The target is an orphan protein from Pseudoalteromonas.

Target sequence: MTKTQKLRDKQIRQALTHACEQIKATHYGFAYLTHTIDLNNEAKSLKISCYFEDDIAYHDAEAHFSQLVNIINAELSKISLPVAANQITFLVD

Starting binder: MEVLRIEEVEDPARNRVFVYIDFRSSVDGEPRSALGEIAVEPGRRPEVLYLAFSDGVSPADQAELLRLFRELRREIEARIRLSQ

The predicted pose of the binder on its target:
Amino acid sequence: MTKTQKLRDKQIRQALTHACEQIKATHYGFAYLTHTIDLNNEAKSLKISCYFEDDIAYHDAEAHFSQLVNIINAELSKISLPVAANQITFLVD
Amino acid sequence: MEVLRIEEVEDPARNRVFVYIDFRSSVDGEPRSALGEIAVEPGRRPEVLYLAFSDGVSPADQAELLRLFRELRREIEARIRLSQ
């Protein structure tokens, strides 16, 4: 990675970590999140997976998935990288 | 996949352990990478906060990496307990 790509990679990780911390603070069954990205095609390639501890936690949160998308996009918008809802997937760990 | 290197980097000021994994893809044999950010807050169980995968990491390799990160978290927890 170039110096610019290393800085951008860090910005993306920090934004998503902040989102993860906010989600964990308000949704106790949330486990963690993961992402993949091509730094040469950020907006189209960013894929985020949100994991819940079990089926019960998943179904309890299901009515609030749009709020979770908004939390993630609030952080990503700070670095000019908001994503479409279909780039965020919700899964059981 | 073939694990090439695992590196743990401690950041005690932020109560974090970063785990870097270099590996060869099971799909195309190309070198890829993953990073796990593990919270190590005093008085709490260590937990994975975040996993980052480089571009092109397959779903099968992601699943295997997730299993590996869970194992590494347990090892970190055991080391912390032994140091107390």
């Amino acid at each position: 990675m170039t110096k610019t790509q290393k800085l951008r990679d860090k910005q993306i990780r920090q934004a998503l970590t902040h989102a993860c911390e906010q989600i964990k603070a308000t949704h106790y069954g949330f486990a963690y999140l993961t992402h993949t990205i091509d730094l040469n095609n950020e907006a189209k390639s960013l894929k985020i997976s949100c994991y819940f501890e079990d089926d019960i936690a998943y179904h309890d949160a299901e009515a609030h998935f749009s709020q979770l998308v908004n939390i993630i996009n609030a952080e990503l918008s700070k670095i000019s990288l908001p994503v479409a809802a279909n780039q965020i997937t919700f899964l059981v760990d | 996949m073939e694990v090439l290197r695992i590196e743990e980097v401690e950041d005690p000021a932020r109560n974090r352990v970063f785990v870097y994994i270099d590996f060869r893809s099971s799909v195309d044999g190309e070198p890829r990478s993953a990073l796990g950010e593990i919270a190590v807050e005093p008085g709490r169980r260590p937990e994975v906060l975040y996993l980052a995968f480089s571009d092109g990491v397959s779903p099968a390799d992601q699943a295997e990496l997730l299993r590996l990160f869970r194992e590494l978290r347990r090892e970190i927890e055991a080391r912390i307990r032994l140091s107390q």

Every structure and binding outcome here comes from computational prediction, with nothing measured in the lab.

Round 1 makes the edit D55Y in a binder loop, and the predicted effect is positive. The original aspartate sits close to the target's D38, putting two negative charges side by side. Tyrosine is neutral and rests against both I37 and D38 in the target's loop. The gain could come from relieving the repulsion, from the added contact, or from both. Y55 is carried forward in the running best.

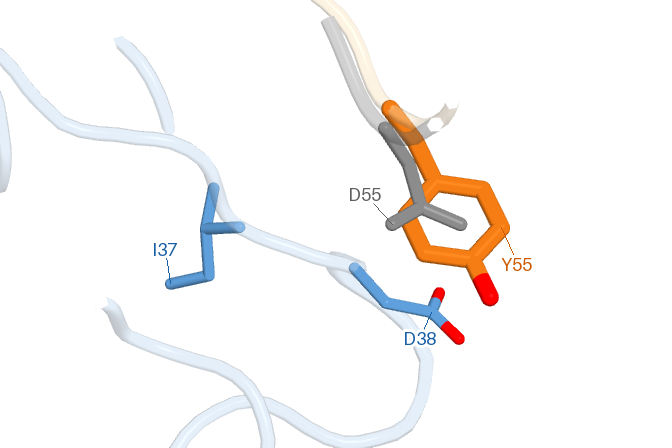
D55Y beside target residues I37 and D38, with the old side chain in gray, the new one in orange and the target's residues in blue. Each close-up shows one of several predicted models, with close polar atoms joined by dashes; only those that persist from model to model count as bonds in the text.

Round 2 tries F53L in the binder's fourth strand, and predicted binding stays about the same. Phenylalanine lies across the target's T34 and T36 and makes a backbone hydrogen bond with its H35. The smaller leucine keeps that bond and the T36 contact but loses T34, while the binder's Q62 gains a hydrogen bond to the target's Y51. An aromatic ring seems dispensable here, but with nothing gained overall, F53 stays.

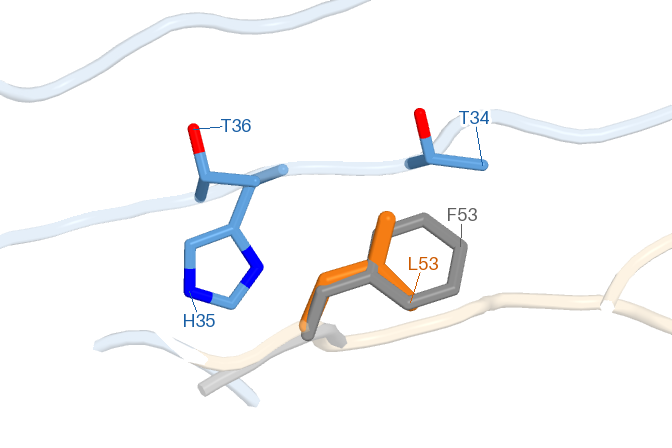
F53L with the target's T34, H35 and T36.

In round 3, Q62L in the binder's first helix is computed to be neutral. Glutamine only grazes the target's T36, and leucine is just as loosely associated with the target's Y51. The binder's F53 also loses its contact with T36. Position 62 appears too peripheral for this swap from polar to hydrophobic to matter, and the edit is set aside.

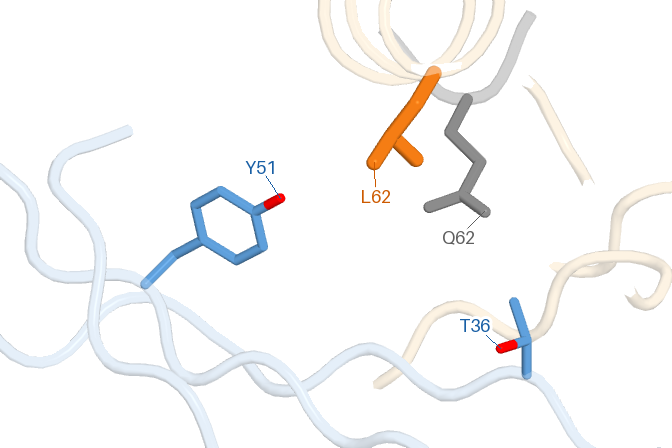
Q62L near target residues T36 and Y51.

Round 4 returns to the loop with Y55M, and the design is predicted to bind worse. Tyrosine leans on the target's I37 and D38, whereas the methionine variant cannot be placed reliably, leaving no new contacts to compare. Since both side chains are uncharged, avoiding a negative charge is probably not all that tyrosine offers in this design. Y55 is retained.

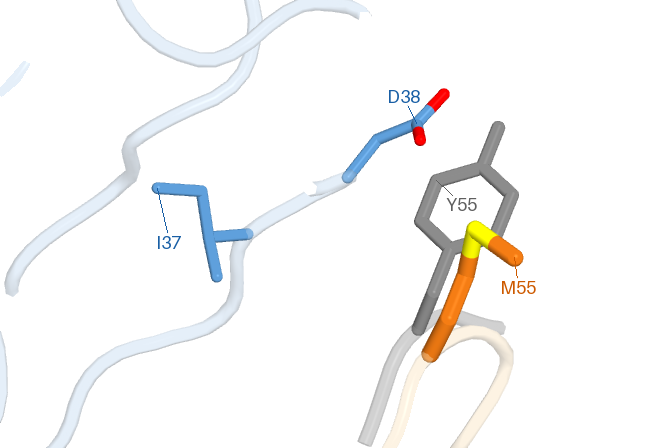
Y55M alongside the target's I37 and D38.

Round 5 puts R16K into the binder's second strand, with essentially no predicted effect. Arginine forms a salt bridge with E21 on the target's helix, and lysine forms the same bridge. Either positively charged side chain seems able to do the job, and the running best keeps R16.

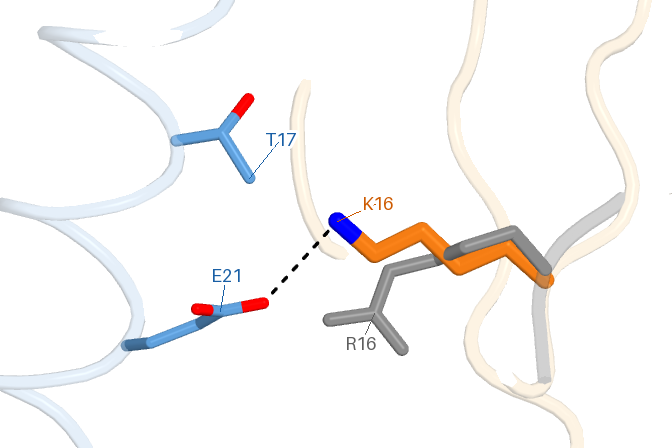
R16K with target residues T17 and E21.

Round 6 combines L51E in the fourth strand with Y55F in the loop, and the predicted effect is strongly negative. In the running best, L51 makes backbone hydrogen bonds with the target's L33 and H35 and sets its side chain against T34, while Y55 meets the target's I37 and D38. The variant has no dependable bound model.

Glutamate may be costly in the middle of this strand pairing, where its charge would be partly shielded from water. However, the tyrosine hydroxyl disappears at the same time, so the loss cannot be assigned to either edit. Neither is kept.

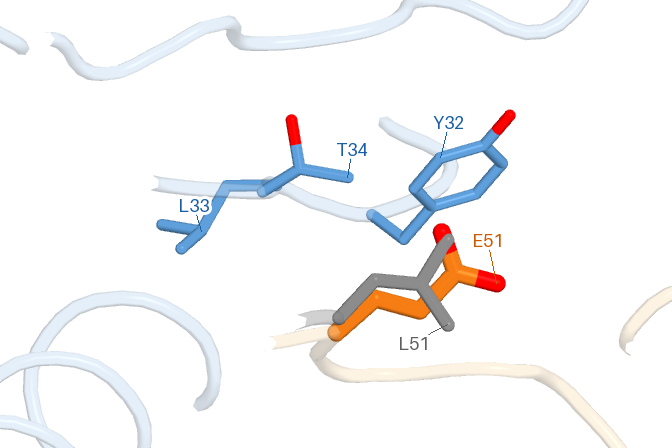
L51E next to the target's Y32, L33 and T34.

Round 7 tests L51H alone, and it is predicted to bind about as well as the running best. Histidine preserves leucine's backbone bonds to the target's L33 and H35 and its contact with T34, and it also reaches the target's Y32. The position evidently can accommodate a polar, mostly uncharged ring, though the added contact brings no clear benefit. Leucine remains.

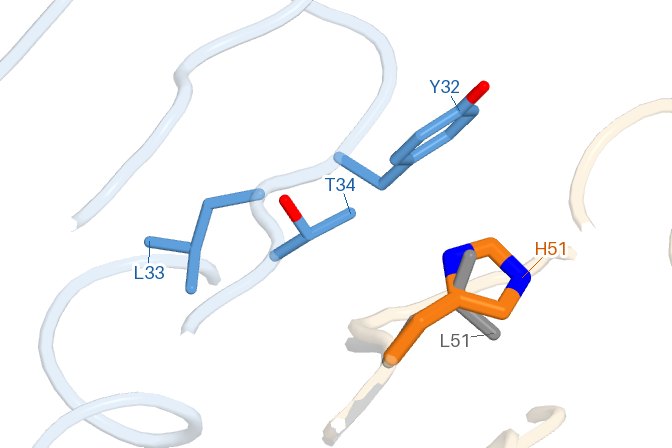
L51H with target residues Y32, L33 and T34.

In round 8, L66E in the binder's first helix is computed to be unfavorable. Leucine nestles against two target tyrosines, Y32 and Y51, a natural setting for a hydrophobic side chain. The glutamate variant's placement is too uncertain to read contacts from, but a charged carboxylate is plausibly a poor partner for those rings. The running best holds on to L66.

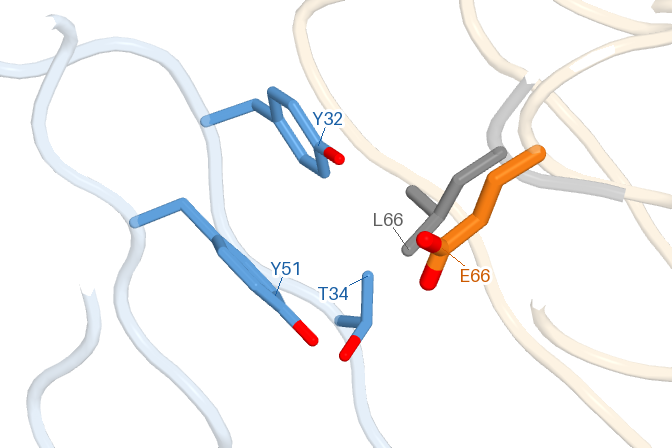
L66E and the target's Y32, T34 and Y51.

Round 9 makes the loop edit Y55P, and the predicted effect is negative. Tyrosine's contacts with the target's I37 and D38 give way to a model with no trustworthy arrangement. Proline has little reach and restricts the backbone, so it may both give up contact surface and reshape the loop. The edit is dropped.

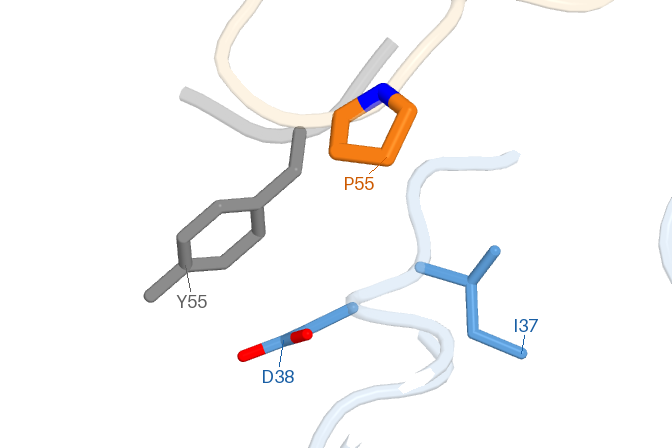
Y55P beside target residues I37 and D38.

Round 10 pairs L49K in the fourth strand with Q62T in the first helix, and the design is predicted to bind far worse. L49 normally lies against the target's K24 and shares a backbone hydrogen bond with its L33, while Q62 just brushes its T36. How the variant would sit on the target is unresolved.

A lysine at 49 would bring a positive charge toward the target's K24, making repulsion a reasonable suspect, especially as position 62 tolerates leucine. Still, threonine is less suited to helices than glutamine, and neither edit is tested alone. Both are discarded.

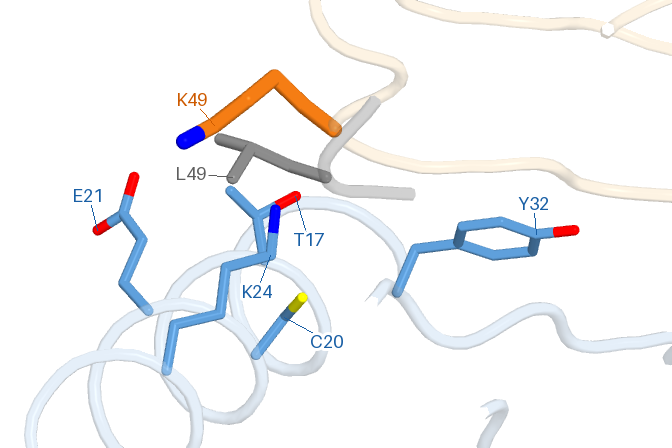
L49K among the target's T17, C20, E21, K24 and Y32.

Round 11 tries Y50Q in the fourth strand, and the design is predicted to bind far better. Tyrosine reaches between the target's helix and strand, touching R13, L16, L33 and H35 and hydrogen bonding to H35. Glutamine keeps the L33 contact and the H35 bond, then adds hydrogen bonds to the target's T17 and the backbone of its R13.

A glutamine amide can donate and accept hydrogen bonds at once, and it appears to match the polar groups in this pocket better than a bulky ring does. Q50 joins Y55 in the running best.

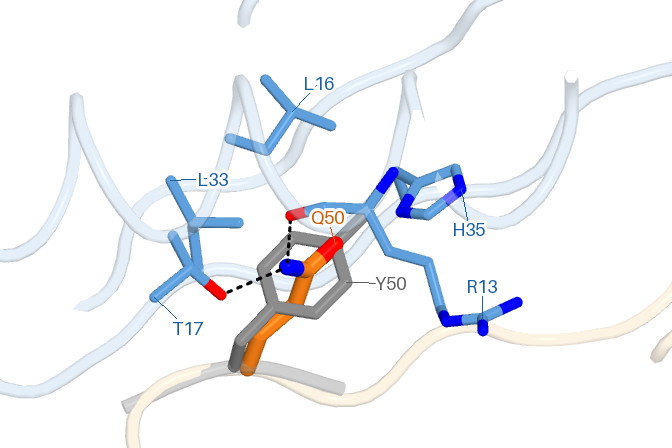
Y50Q surrounded by target residues R13, L16, T17, L33 and H35.

In round 12, F53M leaves predicted binding roughly unchanged. Methionine reproduces phenylalanine's contacts with the target's T34 and T36, along with the backbone bond to H35. Together with the leucine result, this suggests that several fairly large hydrophobic side chains can sit over these threonines. F53 stays in place.

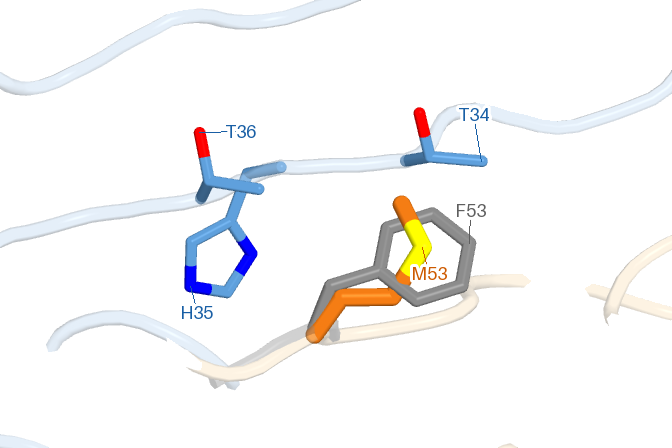
F53M with the target's T34, H35 and T36.

Round 13 brings together L51I in the fourth strand and R70K in the first helix, and the pair is computed to be favorable. Isoleucine retains the backbone bonds to the target's L33 and H35 and the contact with T34, but gives up the contact that leucine has with the target's Y32 in the running best. Lysine preserves arginine's salt bridge to the target's D93 and also settles against Y32.

Isoleucine branches close to the backbone, which generally suits strands, and lysine's hydrocarbon stem can lie along an aromatic ring. Either could contribute, so the credit belongs to the pair. Both edits are carried forward.

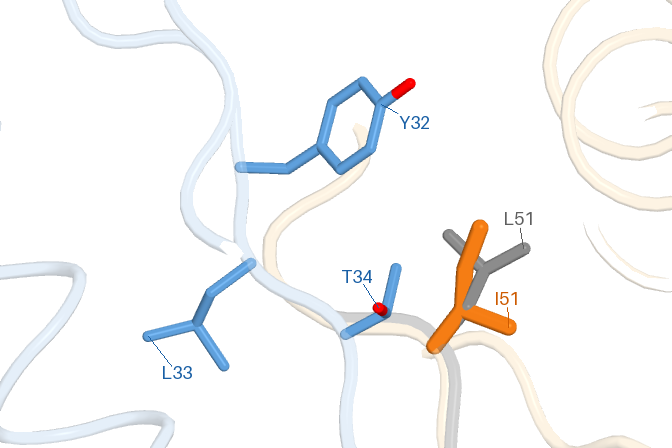
L51I alongside target residues Y32, L33 and T34.

Round 14 combines F53Y with Y55D, and the predicted effect is neutral. Tyrosine at 53 makes the same contacts as phenylalanine with the target's T34, H35 and T36. Aspartate at 55 loses the target's I37 and, although it touches D38, once again brings like charges together.

The contacts do not explain why undoing round 1 costs so little. Y53 might compensate, or the design might depend less on this loop now that it carries Q50, I51 and K70. The running best is unchanged.

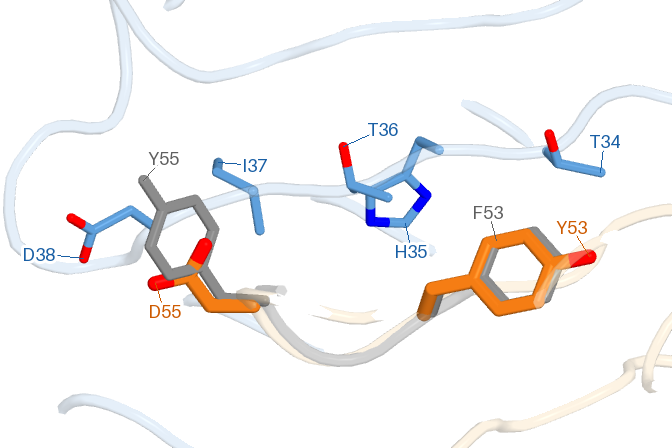
F53Y and Y55D with the target's T34, H35, T36, I37 and D38.

Round 15 tests Y55N, which is predicted to bind about equally well. Asparagine is small and uncharged, yet it touches the target's I37 and D38 as tyrosine does. A ring is therefore not required in this background, which fits the idea that position 55 matters less once other parts of the interface have improved. Y55 is kept.

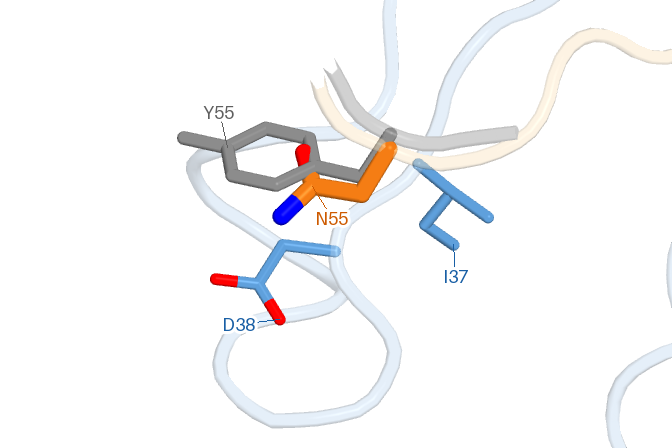
Y55N near target residues I37 and D38.

Round 16 makes the neighboring edits Q50L and I51L, and the result is computed to be unfavorable. Leucine at 50 touches the target's R13, L16, T17 and L33 but cannot make glutamine's side-chain hydrogen bonds. Leucine at 51 matches isoleucine's contacts. Nearby, the binder's E37 trades its hydrogen bond with the target's T17 for a salt bridge with R13, the binder's L49 picks up T17, and its K70 loses the target's Y32.

The missing hydrogen bonds are a plausible cause, with added hydrophobic contact failing to replace them. Reversing part of round 13 may also contribute. Q50 and I51 remain.

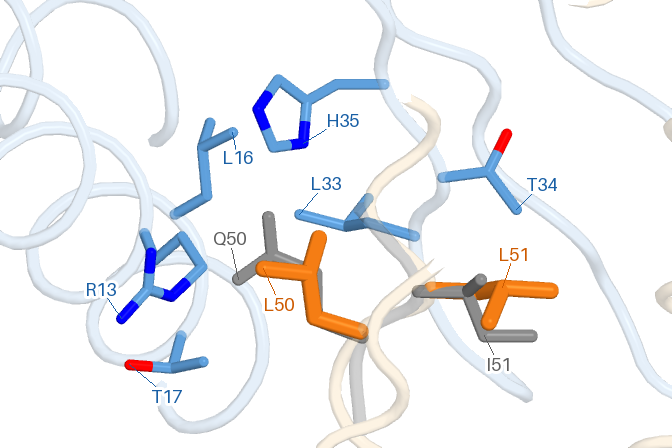
Q50L and I51L among the target's R13, L16, T17, L33, T34 and H35.

Round 17 tries I51Y, and the predicted effect is negative. The new tyrosine keeps the backbone bonds to the target's L33 and H35 and the contact with T34. It also reaches the target's Y32, while the binder's K70 loses its own contact with that ring. The larger side chain may displace a useful neighbor or fit this spot less neatly than isoleucine, which is retained.

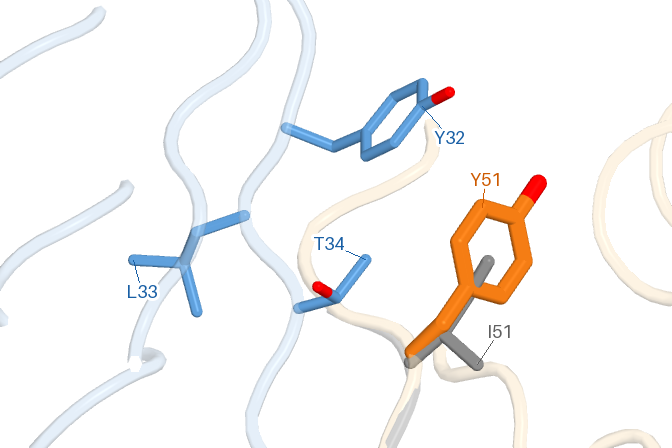
I51Y next to target residues Y32, L33 and T34.

In round 18, V19I in the binder's second strand is computed to make little difference. Neither valine nor isoleucine has a persistent contact with the target, so the extra carbon presumably has nothing to offer the interface. The edit is not adopted.

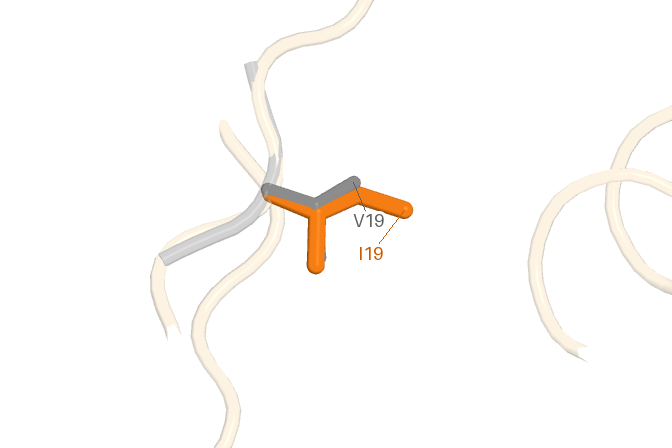
V19I, with no target residue close enough to be drawn.

The best design overall is the one from round 13. It carries Y50Q, L51I, D55Y and R70K and is predicted to bind far better than the starting binder.

Final binder: MEVLRIEEVEDPARNRVFVYIDFRSSVDGEPRSALGEIAVEPGRRPEVLQIAFSYGVSPADQAELLRLFKELRREIEARIRLSQ

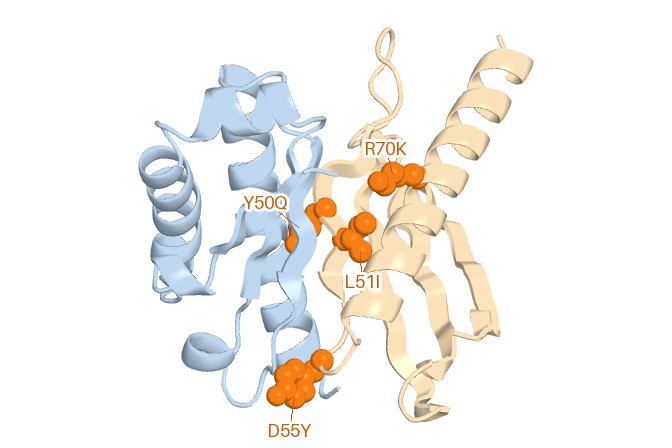
The whole final complex, with the target in pale blue, the binder in pale orange and the side chains that differ from the start as orange spheres.

For this target, the predictions favor a binder whose strand pairs with the target's L33 and H35 through backbone hydrogen bonds from positions 49, 51 and 53. The clearest side-chain preference along that strand is glutamine at 50, which hydrogen bonds to the target's T17, H35 and R13 backbone. Around it, the favored design is hydrophobic: leucine at 49 against the target's C20 and K24, a compact isoleucine at 51 over T34, and phenylalanine at 53 over T34 and T36, where leucine or methionine does about as well.

Beyond the strand, the models favor leucine at binder position 66 against the target's Y32 and Y51, and lysine at 70, in combination with I51, reaching the target's Y32 and D93. On the target's helix, the best design meets E21 with a positive residue at 16 and K24 with glutamate at 47. Tyrosine is the most consistent choice at binder position 55, though asparagine matches it in the final background. The edits at binder positions 19 and 62 offer no predicted gain.

The predictions argue against glutamate at binder position 66, tyrosine at 50 or 51, and methionine or proline at 55, at least in the designs where they are tried. Lysine at 49, leucine at 50 and glutamate at 51 also look risky, although each is seen only alongside another edit.